The starting design is a 66-residue minibinder that rests two helices against its target, an SMI1/KNR4 family protein from Spirosoma. Structures and outcomes here all come from a computer's evaluation of predicted interfaces, and none is measured.

Target sequence: MISFDQNGNLTPYSLVRLKTTDVFKHFVTDFPQSTARPILYEHFLSYVNDLTHLLDQSIHQWLGGSFISSKVDPNDIDCVNLIVFNESLEQSIDSLIPYLLIGGSRDTYYVDGHLIAIYPSTDERYEAITLPSIDYWRAFLMKDRQDNPRGIIELIDAN

Starting design: RKRYKKLKRLAKLLVKYYYKNKDNGKGLSFLFKLIFKLEKMFNDGEIDFDDDSDDYDEKVLKKIIQ

Structure prediction before any mutation:
């Protein structure tokens, strides 16, 4: 189902829905020559665990960048966190910034963590904030530096 | 890298601005909008990571807050 094109980019060129165990198989196990990928995956699991505990909710995530490519030894994992808005987020925002905003998570986890705030479709902030953020990060992640298309991963069991 | 350090500093300044203005009807959604603008500027190459002047950070913040 998934494969890599001539540029090493993931196909199909869409949000590819995978479980965490499928991510491990396709991007760690299937790269036996990689020294970086097992380490990056372990750090990513720690990142998700710590962030989920801090948020006290499950979160949806998109994965992108060279980890999701055929590159043998990527340097990091690009991760967009889709977090459902609630009032408690304001109380936690100082704790969240290092994990979710502007690469704060990279020093500790080698994860470039980003945020999409999810508001209900009946909330005016859905059209003002949620949809533009989705459109931006999808477009940004689904192209490489040479503007070639690539697929990205949507984790369907990110707890 | 130097780019991450400058981004973290700018993000902290945006958070400070948010706290100063949250009682004026500027809720958490406003902060998310500001951070989104900063990340877009970063990705678009609009931030000079070599400019260490105090005025530069304020200039960037004013552009984002507008």
């Amino acid at each position: 189902m998934i494969s890599f094109d001539q540029n090493g980019n993931l196909t199909p060129y869409s949000l590819v829905r995978l479980k965490t165990t499928d991510v491990f198989k396709h991007f760690v196990t299937d790269f036996p020559q990689s020294t970086a990928r097992p380490i990056l995956y372990e750090h990513f699991l720690s990142y998700v665990n710590d962030l989920t505990h801090l948020l006290d909710q499950s979160i949806h995530q998109w994965l992108g960048g060279s980890f999701i490519s055929s590159k043998v030894d990527p340097n990091d994992i690009d991760c967009v966190n889709l977090i459902v808005f609630n009032e408690s987020l304001e109380q936690s925002i100082d704790s969240l910034i290092p994990y979710l905003l502007i690469g704060g998570s990279r020093d500790t986890y080698y994860v470039d963590g980003h945020l999409i705030a999810i508001y209900p479709s009946t909330d005016e902030r859905y059209e003002a904030i949620t949809l533009p953020s989705i459109d931006y990060w999808r477009a940004f992640l689904m192209k490489d530096r040479q503007d070639n298309p690539r697929g990205i991963i949507e984790l369907i069991d990110a707890n | 890298r130097k780019r991450y350090k400058k981004l973290k500093r700018l993000a902290k300044l945006l958070v400070k601005y948010y706290y100063k203005n949250k009682d004026n009807g500027k809720g958490l959604s406003f902060l998310f909008k500001l951070i989104f603008k900063l990340e877009k500027m970063f990705n678009d190459g609009e931030i000079d990571f070599d400019d260490d002047s105090d005025d530069y950070d304020e200039k960037v913040l004013k552009k984002i807050i507008q």

The binder's first helix runs past the target's Ile97 and Ile102, with hydrogen bonds to Asp94 and Asp112 and a salt bridge to Asp107. Its second helix covers a nonpolar patch around the target's Phe85, Ile93 and Leu115, then continues toward Tyr136 and Phe140. Each round changes the working design, the best so far, which is initially this one.

## Round 1

Q: If the working design acquires tyrosine 18 to histidine and leucine 28 to tryptophan, which way does binding move?

A: Downward, most likely. The binder's Leu28 nestles among the target's Phe85, Leu89, Glu90 and Ile93, while Tyr18 only grazes Glu90. Tryptophan may be too bulky for that site, but the variant cannot be placed reliably, so the cause is uncertain. Both changes are dropped.

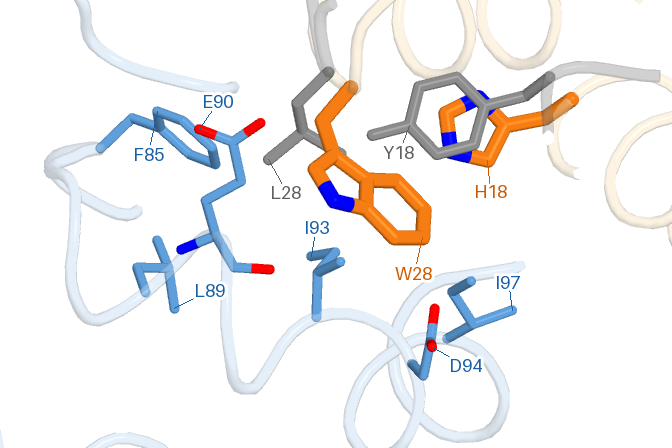
Leucine 28 to tryptophan and tyrosine 18 to histidine near the target's Phe85, Glu90 and Ile93, with old side chains gray, new ones orange and target residues blue. Throughout, dashed lines are the polar contacts of just the one model drawn; only those that persist from model to model count as bonds in the text.

## Round 2

Q: True or false: leucine 28 to phenylalanine, phenylalanine 32 to isoleucine and phenylalanine 36 to tyrosine together outperform the working design.

A: False, the two are predicted to roughly tie. The binder's Phe32 lies against the target's Ile93, Leu115 and Ala117, and Phe36 against Ser133 and Tyr136. The replacements stay largely hydrophobic, which may explain the tie, though the variant's pose is too uncertain to show that they fit. The working design stays.

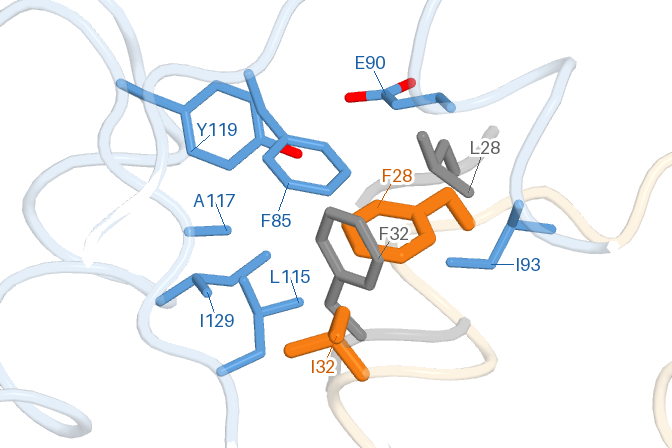
Leucine 28 to phenylalanine and phenylalanine 32 to isoleucine, with the target's Phe85, Ile93 and Leu115.

## Round 3

Q: Is binding lost with lysine 8 to serine, phenylalanine 36 to methionine and asparagine 43 to aspartate?

A: Yes, predicted binding declines. Serine cannot keep Lys8's salt bridge to the target's Asp107, and methionine lacks Phe36's ring. The binder's Asn43 hydrogen-bonds to the target's Tyr136 and touches Phe140, aromatic surroundings that may disfavor a charge. No dependable pose emerges to separate these possibilities.

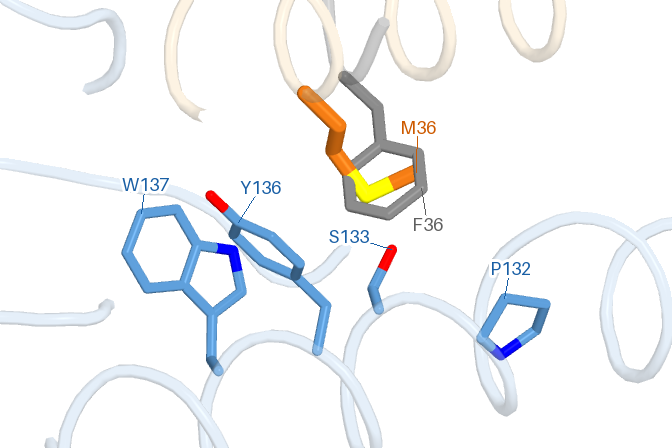
Phenylalanine 36 to methionine beside the target's Ser133, Tyr136 and Trp137.

## Round 4

Q: Briefly: isoleucine 35 to tyrosine, phenylalanine 36 to histidine, leucine 38 to methionine, and binding?

A: They are predicted to impair it. The binder's Ile35 and Leu38 both meet the target's Ile102, and Ile35 also meets Leu101. Tyrosine adds bulk and a hydroxyl near this greasy loop, while histidine makes position 36 more polar. Either could hurt, but the new contacts are unresolved.

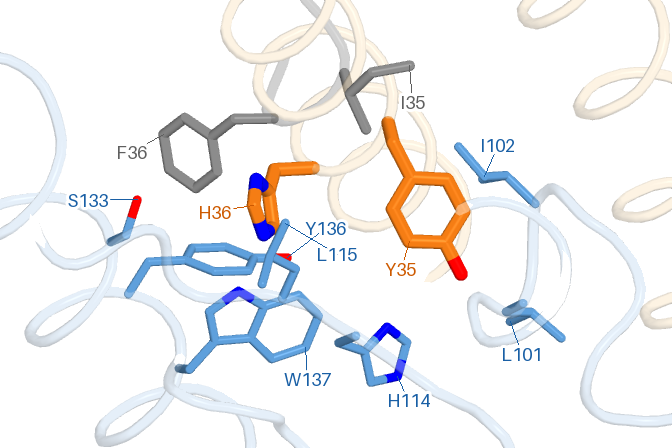
Isoleucine 35 to tyrosine and phenylalanine 36 to histidine, with the target's Leu101, Ile102 and Tyr136.

## Round 5

Q: I only have budget for variants that improve binding. Does lysine 22 to asparagine, with leucine 38 to tyrosine and aspartate 44 to asparagine, qualify?

A: It doesn't; computed binding goes down. The binder's Lys22 has no stable partner at this stage, and Asp44 just brushes the target's Tyr136. That makes a large ring at position 38, against the target's Ile102, a plausible suspect, although no trustworthy structure confirms it.

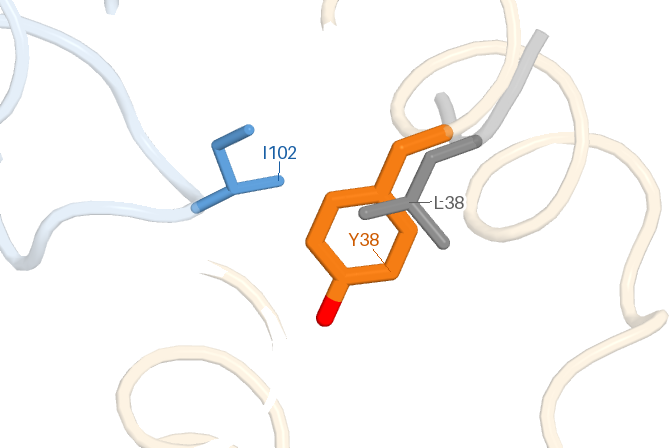
Leucine 38 to tyrosine next to the target's Ile102.

## Round 6

Q: Suppose the design takes on leucine 31 to glutamate, phenylalanine 32 to methionine and phenylalanine 36 to leucine. Where does binding go?

A: Probably down. The binder's Leu31 rests on the target's Ile93, a poor neighbor for a charged carboxylate, and the other changes remove two rings from the contact face. The model cannot settle on a pose, so blame remains unassigned.

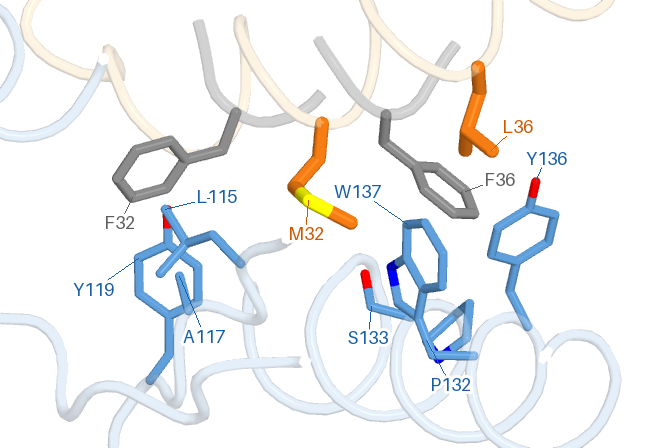
Phenylalanine 32 to methionine and phenylalanine 36 to leucine, with the target's Leu115, Ala117 and Tyr136.

## Round 7

Q: True or false: tyrosine 19 to asparagine plus phenylalanine 36 to tyrosine would beat the working design.

A: False, it is expected to underperform. The binder's Tyr19 both leans on the target's Asp94 and hydrogen-bonds to it, and asparagine may be too short to do the same. Tyr36 also appeared in the tie of round 2, which casts some suspicion on Asn19, but neither variant has a reliable pose.

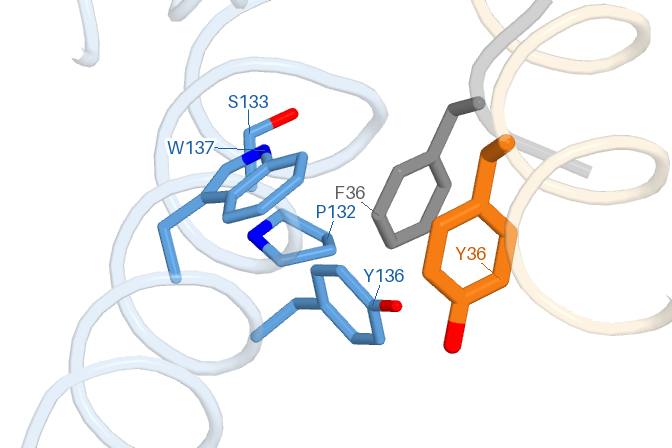
Phenylalanine 36 to tyrosine among the target's Pro132, Ser133 and Tyr136.

## Round 8

Q: Do leucine 7 to valine and valine 15 to leucine cost any binding?

A: No, the model predicts a large gain. The binder's Leu7 touched the target's Ile102, whereas Val7 meets Leu101 as well. Leu15 keeps Val15's contact with the target's Ile97.

Elsewhere, the binder's Tyr4 gains contact with Ile102 and Glu39 with Leu101 and His114, while Ala11 and Ile35 leave Ile102. Shrinking one nonpolar side chain and lengthening another may seat the first helix better, though neither change is tested alone. Both enter the working design.

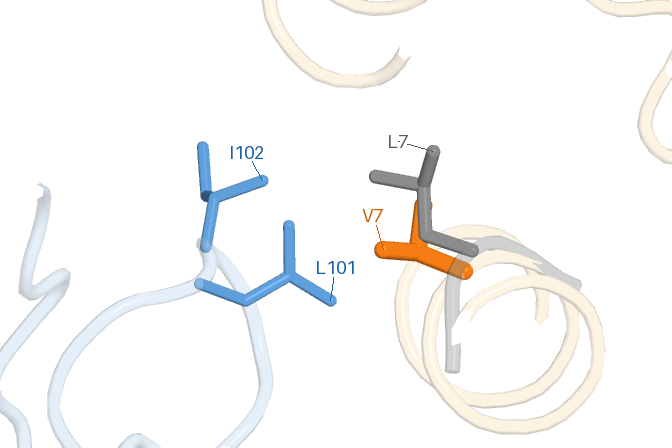
Leucine 7 to valine beside the target's Leu101 and Ile102.

## Round 9

Q: In short, what do lysine 22 to glutamate and phenylalanine 36 to glutamine do to binding?

A: They sharply impair it in the prediction. The binder's Lys22 now forms a salt bridge with the target's Glu90, which glutamate would be expected to repel. Glutamine also puts a polar amide where Phe36's ring meets the target's Tyr136. Both explanations are inferences, since the variant finds no convincing placement.

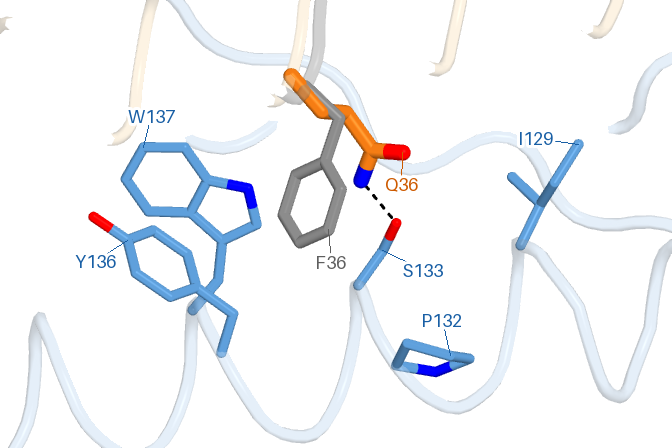
Phenylalanine 36 to glutamine, with the target's Ile129, Ser133 and Tyr136.

## Round 10

Q: If only improvements are worth making, does lysine 8 to methionine with lysine 40 to isoleucine qualify?

A: It qualifies; predicted binding goes up. The binder's Met8 gives up the salt bridge to Asp107 and lies along the target's Pro98, Gly103 and Gly104. Ile40 keeps Lys40's contact with the target's Tyr136, while Val7 loses Ile102. Exposed salt bridges often contribute little, so nonpolar packing may be worth more here. The pair is carried forward and shares the credit.

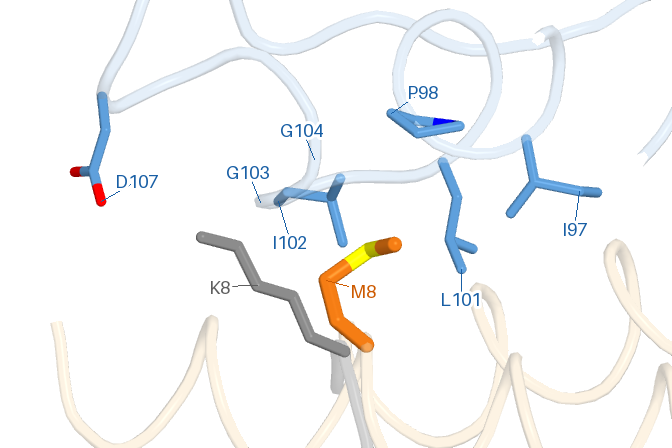
Lysine 8 to methionine, with the target's Pro98, Gly103, Gly104 and Asp107.

## Round 11

Q: Which way would binding move with arginine 9 to lysine, isoleucine 35 to leucine and aspartate 50 to glutamate?

A: Upward, most likely. The binder's Ile35 by now touches the target's Ile97, and Leu35 reaches both Ile97 and Leu101. Positions 9 and 50 make no lasting target contact before or after, so leucine's different branching is the likeliest cause, though it is not isolated. The gain comes despite Leu38 leaving Leu101 and Tyr19 no longer packing on Asp94. All three changes are kept.

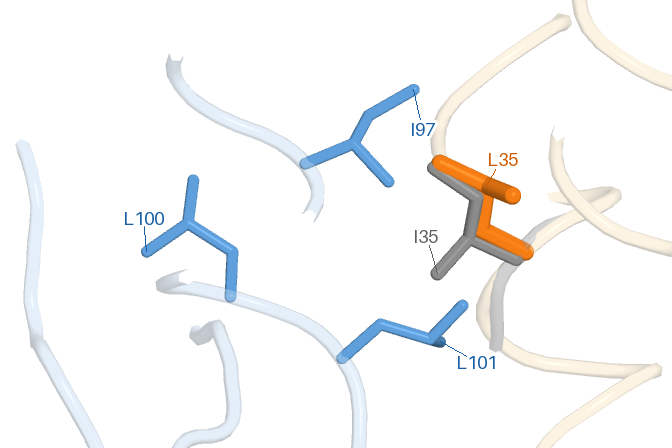
Isoleucine 35 to leucine near the target's Ile97, Leu100 and Leu101.

## Round 12

Q: True or false: tyrosine 19 to lysine with asparagine 24 to lysine outbinds the working design.

A: False, it is predicted to fall far behind. The binder's Lys19 replaces a hydrogen bond to the target's Asp94 with a salt bridge, and loop position 24 stays off the target. Along the first helix, Tyr4 trades the target's Ile102 and Gly103 for Leu101, Val7 moves from Leu101 to Ile102, and Ala11 regains Ile102. This suggests a shifted helix, but the contacts do not clearly explain so large a drop.

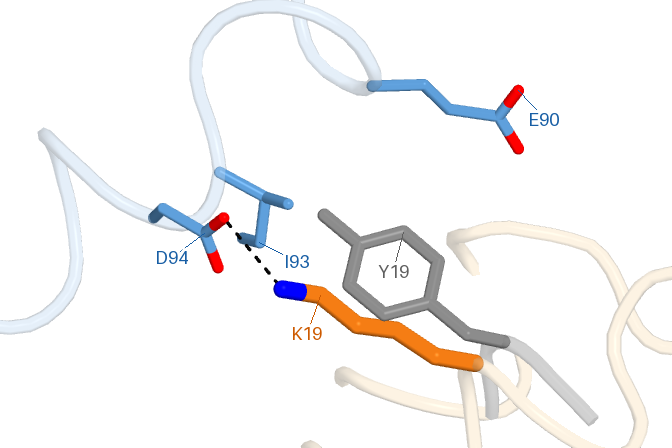
Tyrosine 19 to lysine, with the target's Glu90, Ile93 and Asp94.

## Round 13

Q: Is binding lost when tyrosine 19 to lysine comes with leucine 61 to valine?

A: No, it is preserved in the model. Lys19 again pairs with the target's Asp94, while the binder's Tyr18 stops packing on Glu90. Position 61, in the third helix, is away from the interface. Lys19 thus seems tolerable, which points toward Lys24, or the combination, as the trouble in round 12. The working design is unchanged.

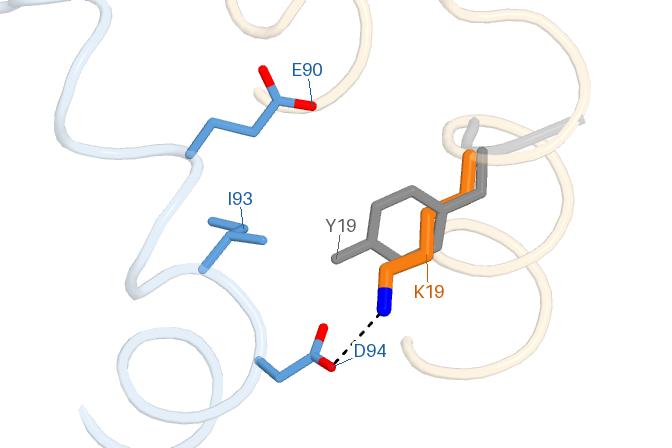
Tyrosine 19 to lysine beside the target's Asp94, with Glu90 and Ile93 also drawn.

## Round 14

Q: Briefly: tyrosine 19 to lysine, aspartate 44 to glutamate, valine 60 to isoleucine, and binding?

A: Essentially no predicted effect. The binder's Lys19 forms the same salt bridge, the longer Glu44 only skims the target's Tyr136, and position 60 stays clear. The target's Asp94 appears about equally served by a hydroxyl or an amine. Nothing is adopted.

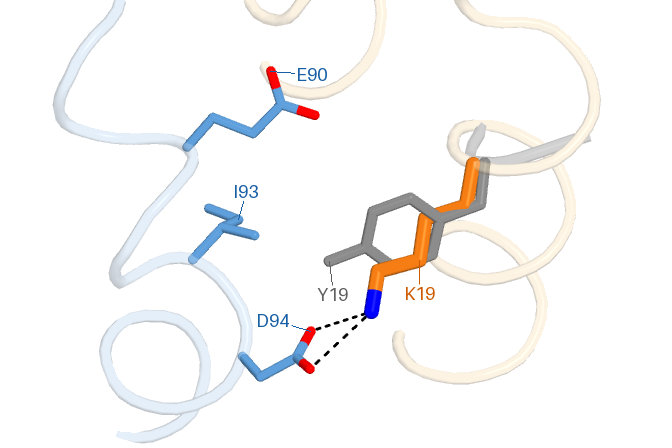
Tyrosine 19 to lysine and the target's Glu90, Ile93 and Asp94.

## Round 15

Q: On a budget reserved for better binders, does serine 29 to asparagine with asparagine 43 to aspartate make the cut?

A: It doesn't; modelled binding drops steeply. The binder's Ser29 hydrogen-bonds to the target's Tyr119 and Arg125, where a larger amide may not fit. Asp43 again brings charge toward the target's Tyr136 and Phe140, as in the decline of round 3. The pose is uncertain, and either change could be responsible.

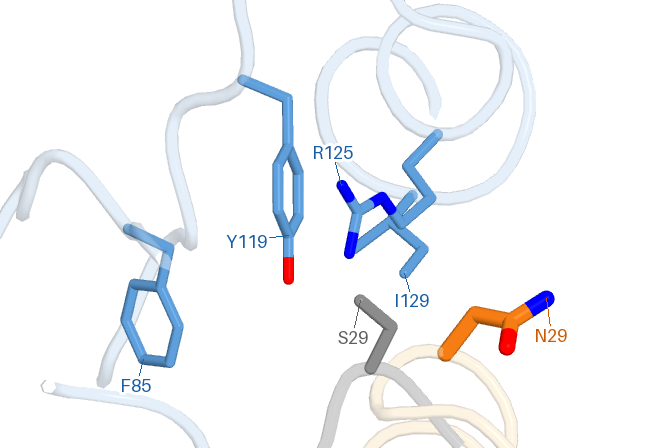
Serine 29 to asparagine among the target's Phe85, Tyr119 and Arg125.

## Round 16

Q: Imagine tyrosine 4 to isoleucine, lysine 22 to leucine and leucine 31 to phenylalanine. Which way does binding go?

A: Far downward, most likely. The binder's Tyr4 covers the target's Ile102, Gly103 and Arg106 and hydrogen-bonds to Arg106, a bond that isoleucine's side chain cannot offer. Leu22 cannot pair with the target's Glu90, and Phe31 may crowd Ile93. Without a credible pose, their shares are unknown.

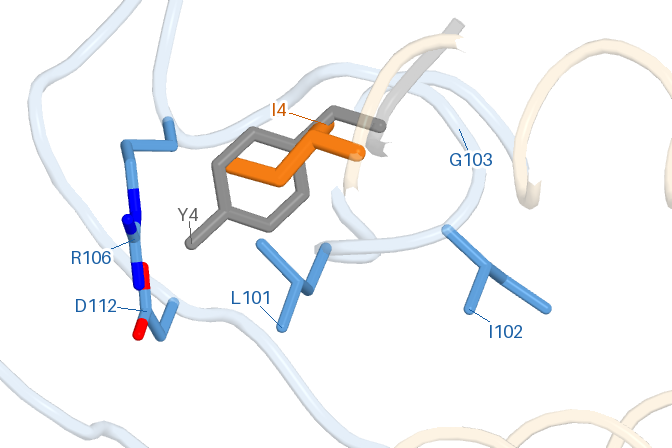
Tyrosine 4 to isoleucine, with the target's Ile102, Gly103 and Arg106.

## What the target favors

The best design overall comes from round 11 and carries the changes of rounds 8, 10 and 11. It is predicted to bind far better than the start, with a confidently modelled interface.

Final design: RKRYKKVMKLAKLLLKYYYKNKDNGKGLSFLFKLLFKLEIMFNDGEIDFEDDSDDYDEKVLKKIIQ

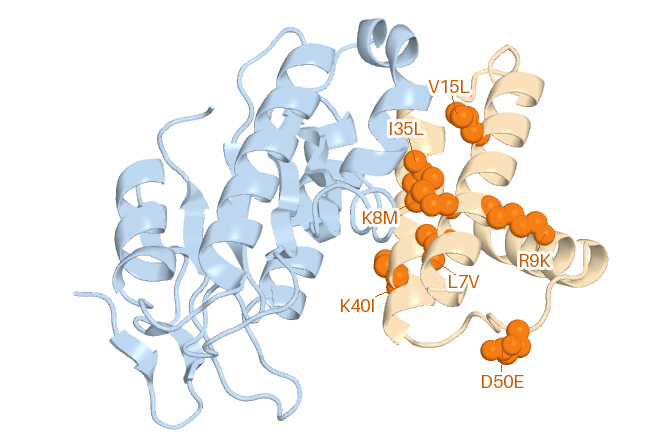
The final complex, with the target pale blue, the binder pale orange and side chains that differ from the start as orange spheres.

The predictions favor moderately sized nonpolar side chains along the target's stretch from Ile97 to Gly104, supplied by the binder's Val7, Met8, Leu15 and Leu35. The binder's Leu28, Leu31 and Phe32 cover the patch around the target's Ile93, while Phe36 and Ile40 meet Tyr136. No variant replacing Phe36 improves on it.

Polar partners border this core, each given here with the binder's residue first: Tyr4 with Arg106, Tyr18 and Lys22 with Glu90, Tyr19 with Asp94, Ser29 with Tyr119 and Arg125, Glu39 with His114 and the Ile102 backbone, and Asn43 with Tyr136. Position 19 can also take lysine, without predicted gain.

Because the changes come in groups, the warnings are tentative. The predictions argue against acidic side chains at binder positions 22, 31 and 43, large rings at 35 and 38, tryptophan at 28, lysine at 24, and giving up the hydrogen-bonding side chains of Tyr4 and Ser29.